Designing an antibody Fv against a malic enzyme-like protein

An arginine projects from one of the target's helices, in a site that otherwise offers many acidic side chains, along with leucines and tyrosines. The target is an NADP-dependent malic enzyme-like protein from Gallionella, and the sequence may represent one domain of it. Every structure and outcome here is a prediction, with no measured affinity behind it.

Target sequence: MPHNHTAILYDHIRFLNSAMQTFQYQPTEQHRAALTATMKNYREAVSRGLAISRAIPPPLEPADNLSDYYRRELNEAMIQFKALPEDGWEALDRLTTGYIKAVQQGKIRP

Starting Fv: VH: QVQLVQSGAEVKKPGSSVKVSCKVSGGYVIHSYINWVRQAPGQGLEWMGRIDFYDGTANYAQKFQGRVTITADESTSTAYMELSSLRSEDTAVYYCARQRTSFYLSIWGQGTMVTVSS VL: DIQMTQSPSSLSASVGDRVTITCQASQDIRRYLNWYQHKPGKAPNLLISDASSRRTGVPSRFSGSGSGTHFTFTISSLQPEDIATYYCQHGGKSLPWTFGQGTKLEIK

Numbering is sequential along each chain. Antibody residues carry VH or VL, and residues without a prefix belong to the target. Each mutant is compared with the parent sequence, meaning the best design so far.

In the starting model, that arginine, R94, is held by VH Y33, VH D52 and VH Y54. CDR-H1 lies along the stretch from N65 to Y70, while CDR-H3 reaches E73 and L95. The light chain meets Q80, L84, E86, D87 and E90.

With VH R100Y, predicted affinity is much lower. The CDR-H3 arginine forms a salt bridge with E73, whereas the mutant cannot be placed reliably on the target. Tyrosine is neutral and rigid, so the likely problem is the loss of a flexible, positively charged partner for the glutamate.

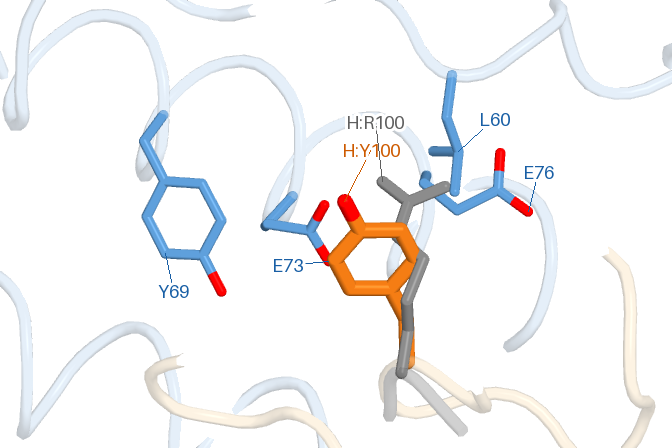
VH R100Y is shown with Y69, E73 and E76, the old side chain in gray, the new one in orange and target residues in blue. Dashes in these pictures mark polar contacts in a single prediction; a bond that most other predictions lack is treated as absent in the text.

VH H31Y is predicted to be severely damaging. This CDR-H1 histidine nestles against Y69, Y70 and L95, hydrogen bonding to Y70 and, through its backbone, to Y69. No trustworthy binding mode emerges for tyrosine, whose larger ring may be hard to accommodate among these neighbors.

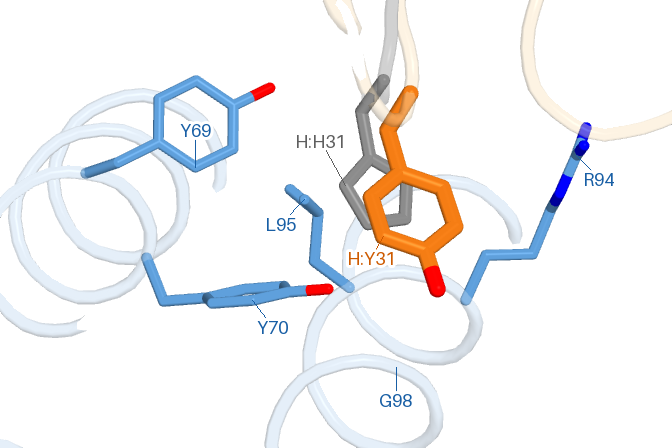
VH H31Y is shown with Y69, Y70, R94 and L95.

VH R100K is predicted to be tolerated, ranking about level with the parent sequence. Lysine preserves the salt bridge to E73, rests against that residue and also pairs with E76. Read beside the tyrosine mutant, this suggests that positive charge matters more than arginine's particular shape. With no clear gain, arginine stays.

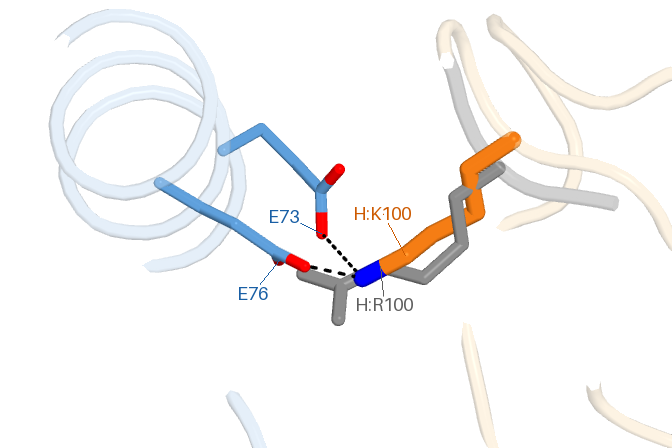
VH R100K is shown with E73 and E76.

VL Y32F is expected to hurt. In CDR-L1, phenylalanine touches L84 and D87 just as tyrosine does, but it lacks the hydroxyl that hydrogen bonds to D87. Covering a carboxylate without offering it a donor is a plausible cost. CDR-H1 also shifts: VH H31 loses contact with Y69, and VH I30 takes over the backbone hydrogen bond.

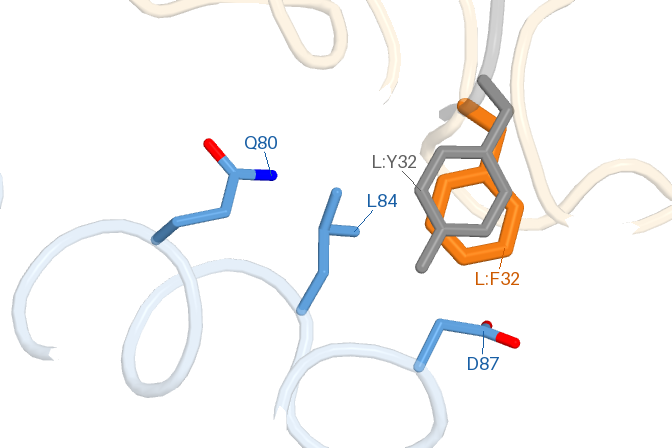
VL Y32F is shown with Q80, L84 and D87.

VH H31M ranks higher and becomes the parent sequence. Methionine gives up histidine's contacts with Y69 and its hydrogen bond to Y70. It still lies against Y70 and L95, and now touches R94, to which its backbone hydrogen bonds. Nearby, VH I30 gains contact with Y70. A slender, flexible, nonpolar side chain appears to fit this space better than either ring.

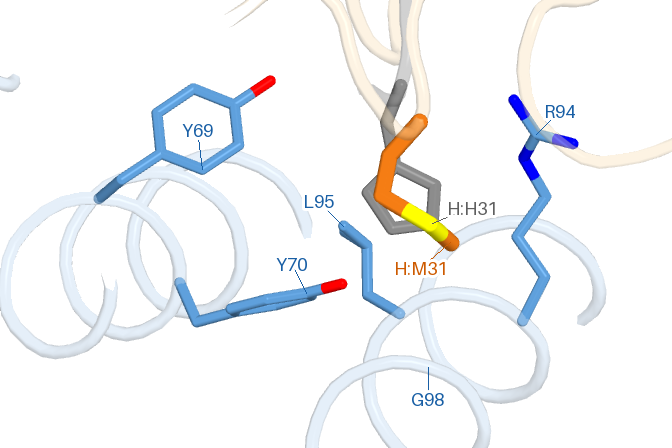
VH H31M is shown with Y69, Y70, R94 and L95.

Predicted affinity falls sharply with VH Y28N. The CDR-H1 tyrosine spreads across N65, L66 and Y69 and hydrogen bonds to the L66 backbone. With asparagine, the modelled complex becomes uncertain. This side chain can form hydrogen bonds, but it probably lacks the reach and surface area to replace tyrosine.

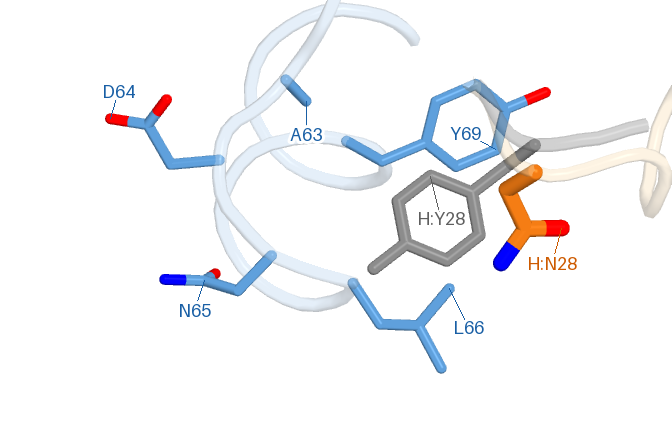
VH Y28N, laid onto the earlier design's pose, is shown with N65, L66 and Y69.

VH Y28M ranks far lower. Methionine offers length and hydrophobicity for the same patch around L66 and Y69, yet it too leaves the binding mode unresolved. Together, these mutants suggest that the position benefits from tyrosine's combination of a flat ring and a hydroxyl, although they do not separate those contributions.

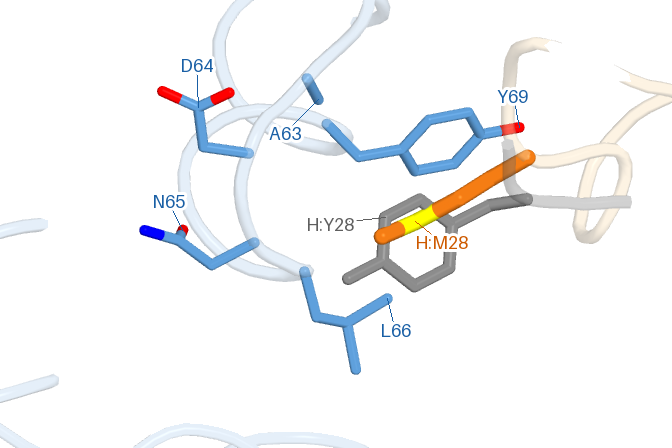
VH Y28M is shown with N65, L66 and Y69.

For VH M31I, predicted affinity is lower. Isoleucine retains contact with L95 but loses Y70 and R94, and the backbone hydrogen bond returns from R94 to Y69. Hydrophobicity alone is evidently insufficient. Isoleucine is shorter and branches close to the backbone, which may keep it from spanning the space that methionine fills.

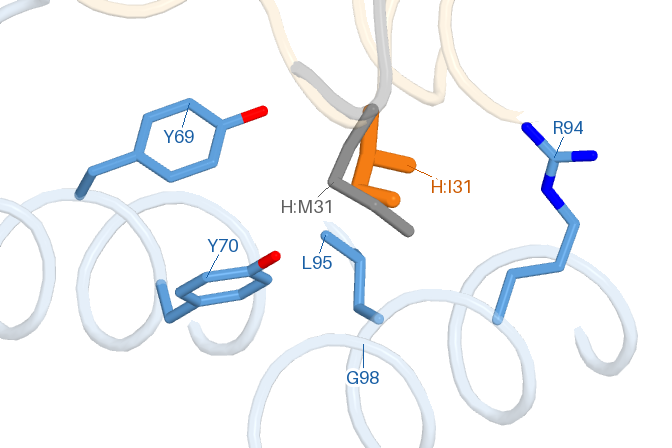
VH M31I is shown with Y69, Y70, R94 and L95.

VL K93R leaves the ranking essentially unchanged. In the parent sequence, this CDR-L3 lysine forms salt bridges with D87 and E90. Arginine keeps both, makes closer contact with E90 and hydrogen bonds to the D87 backbone. Elsewhere, VH I30 lets go of Y70 and VL R31 of L84, perhaps offsetting those gains. Either cation seems to suit this acidic patch, and lysine is retained.

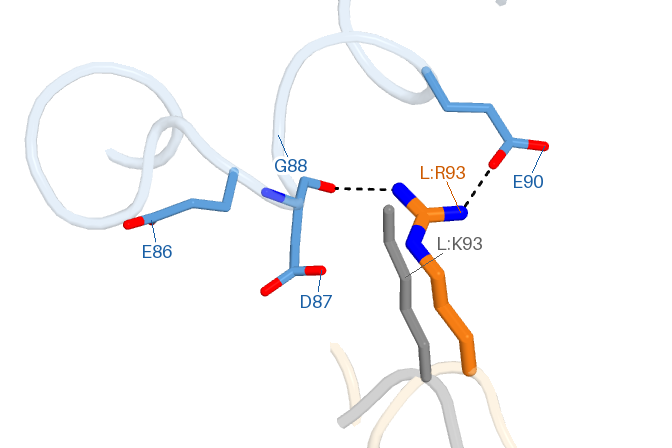
VL K93R is shown with E86, D87 and E90.

VH I34M+VL Y32H is predicted to be advantageous, and both mutations enter the parent sequence. VH residue 34 has no persistent target contact before or after. VL H32 loses tyrosine's contact with L84 but still touches and hydrogen bonds to D87, while VL R30 gains contact with E86. Keeping a donor for D87 is consistent with the lesson from phenylalanine. However, the mutations arrive together, so neither can be assigned the improvement.

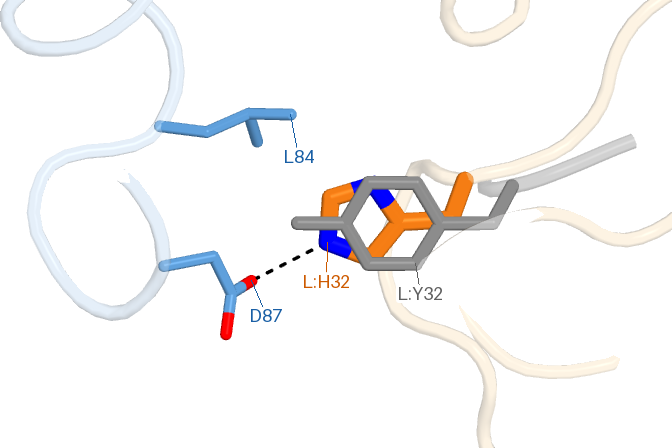
VL Y32H is shown with L84 and D87.

VH Y54I is expected to hurt badly. The CDR-H2 tyrosine lies against R94, and the isoleucine mutant yields no dependable arrangement of the complex. An aromatic face can shelter an arginine's long side chain and interact with its positive charge. A compact, branched side chain presumably does this poorly.

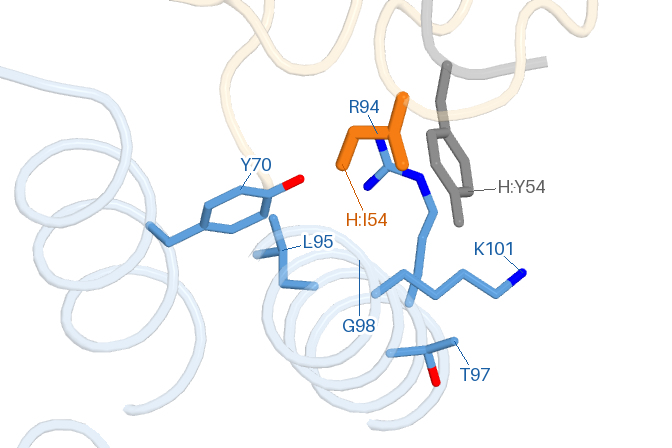
VH Y54I is shown with R94, T97, G98 and K101.

VL S53T makes little difference to predicted affinity. Neither serine nor threonine at this CDR-L2 position maintains contact with the target, so the added methyl group has no obvious partner. Serine remains.

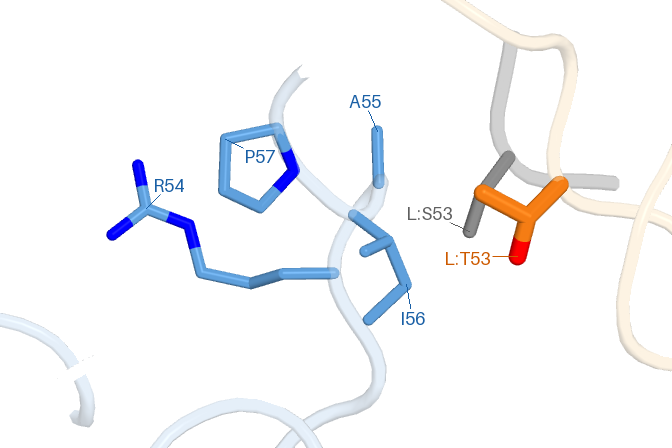
VL S53T is shown with R54, A55, I56 and P57.

VH Y54W ranks about the same as the parent sequence. Tryptophan preserves the contact with R94 and extends to G98. Its tolerance, set against the result for isoleucine, supports a preference for an aromatic ring here. The larger ring brings no clear advantage, so tyrosine is kept.

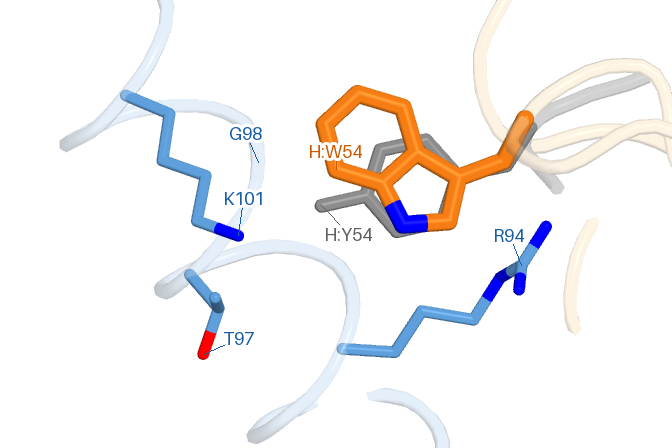
VH Y54W is shown with R94, T97, G98 and K101.

VL S52R is predicted to be neutral and is not carried forward. Like the serine it replaces in CDR-L2, the arginine finds no lasting partner on the target. Added positive charge seems to offer little unless it reaches one of the site's acidic groups.

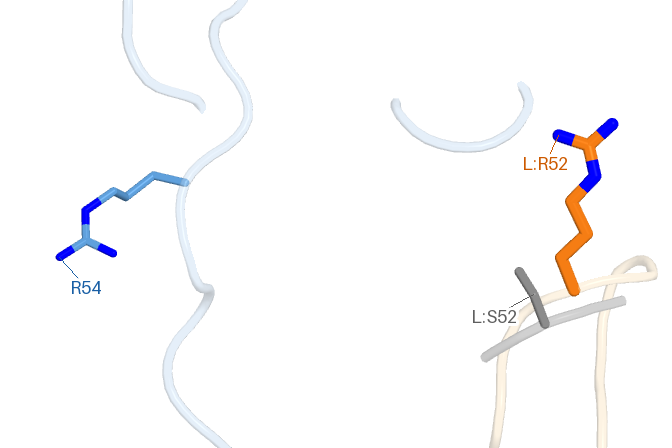
VL S52R is shown with R54.

With VH T101Y, predicted affinity is higher, and the mutant becomes the parent sequence. The CDR-H3 threonine touches L95. Tyrosine instead lies along the helix bearing E73, E76, A77 and Q80, and hydrogen bonds to E76. VH R100 gains a salt bridge to E76 and VL D50 a hydrogen bond to Q80, while VL H32 sits less snugly against D87 but keeps its hydrogen bond. The likely benefit comes from covering more helix surface while satisfying a charged group.

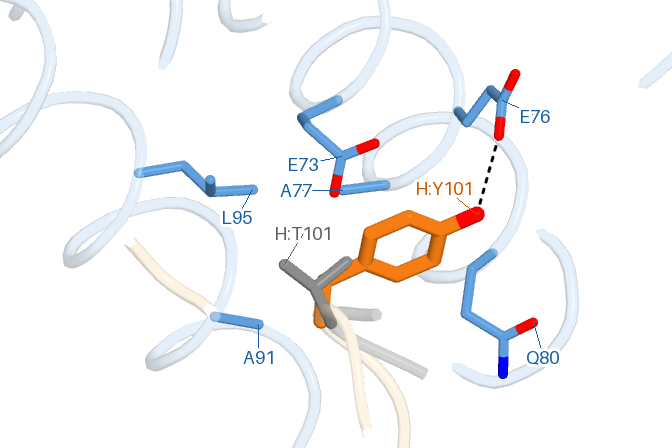
VH T101Y is shown with E73, E76, A77 and Q80.

The best design overall carries VH H31M+VH I34M+VH T101Y+VL Y32H. It ranks far above the starting Fv, and its interface is predicted with confidence.

Final Fv: VH: QVQLVQSGAEVKKPGSSVKVSCKVSGGYVIMSYMNWVRQAPGQGLEWMGRIDFYDGTANYAQKFQGRVTITADESTSTAYMELSSLRSEDTAVYYCARQRYSFYLSIWGQGTMVTVSS VL: DIQMTQSPSSLSASVGDRVTITCQASQDIRRHLNWYQHKPGKAPNLLISDASSRRTGVPSRFSGSGSGTHFTFTISSLQPEDIATYYCQHGGKSLPWTFGQGTKLEIK

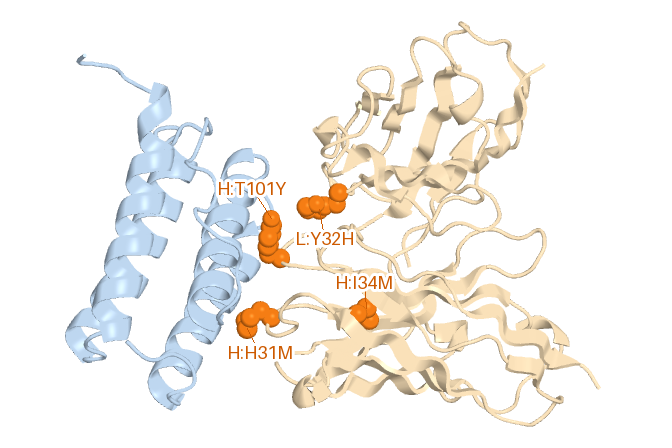
The final complex is shown with the target in pale blue, the Fv in pale orange and side chains that differ from the start as orange spheres.

For this target, the predictions favor a binder that pairs well-placed charges with closely fitting rings and nonpolar side chains. Around R94, they favor tyrosine or tryptophan at VH 54, beside the salt bridge from VH D52, and flexible methionine at VH 31, reaching Y70 and L95. Tyrosine is preferred at VH 28 against L66 and Y69, and at VH 101 along the helix from E73 to Q80. The acidic patches suit arginine or lysine at VH 100 and VL 93, and a ring that can donate a hydrogen bond to D87 at VL 32.

The predictions argue against removing the charge at VH 100, replacing the rings at VH 28 or VH 54 with nonaromatic side chains, putting a bulky ring or a branched side chain at VH 31, and dropping the donor at VL 32. The changes tried at VL 52 and VL 53, which make no steady contact, offer no expected gain.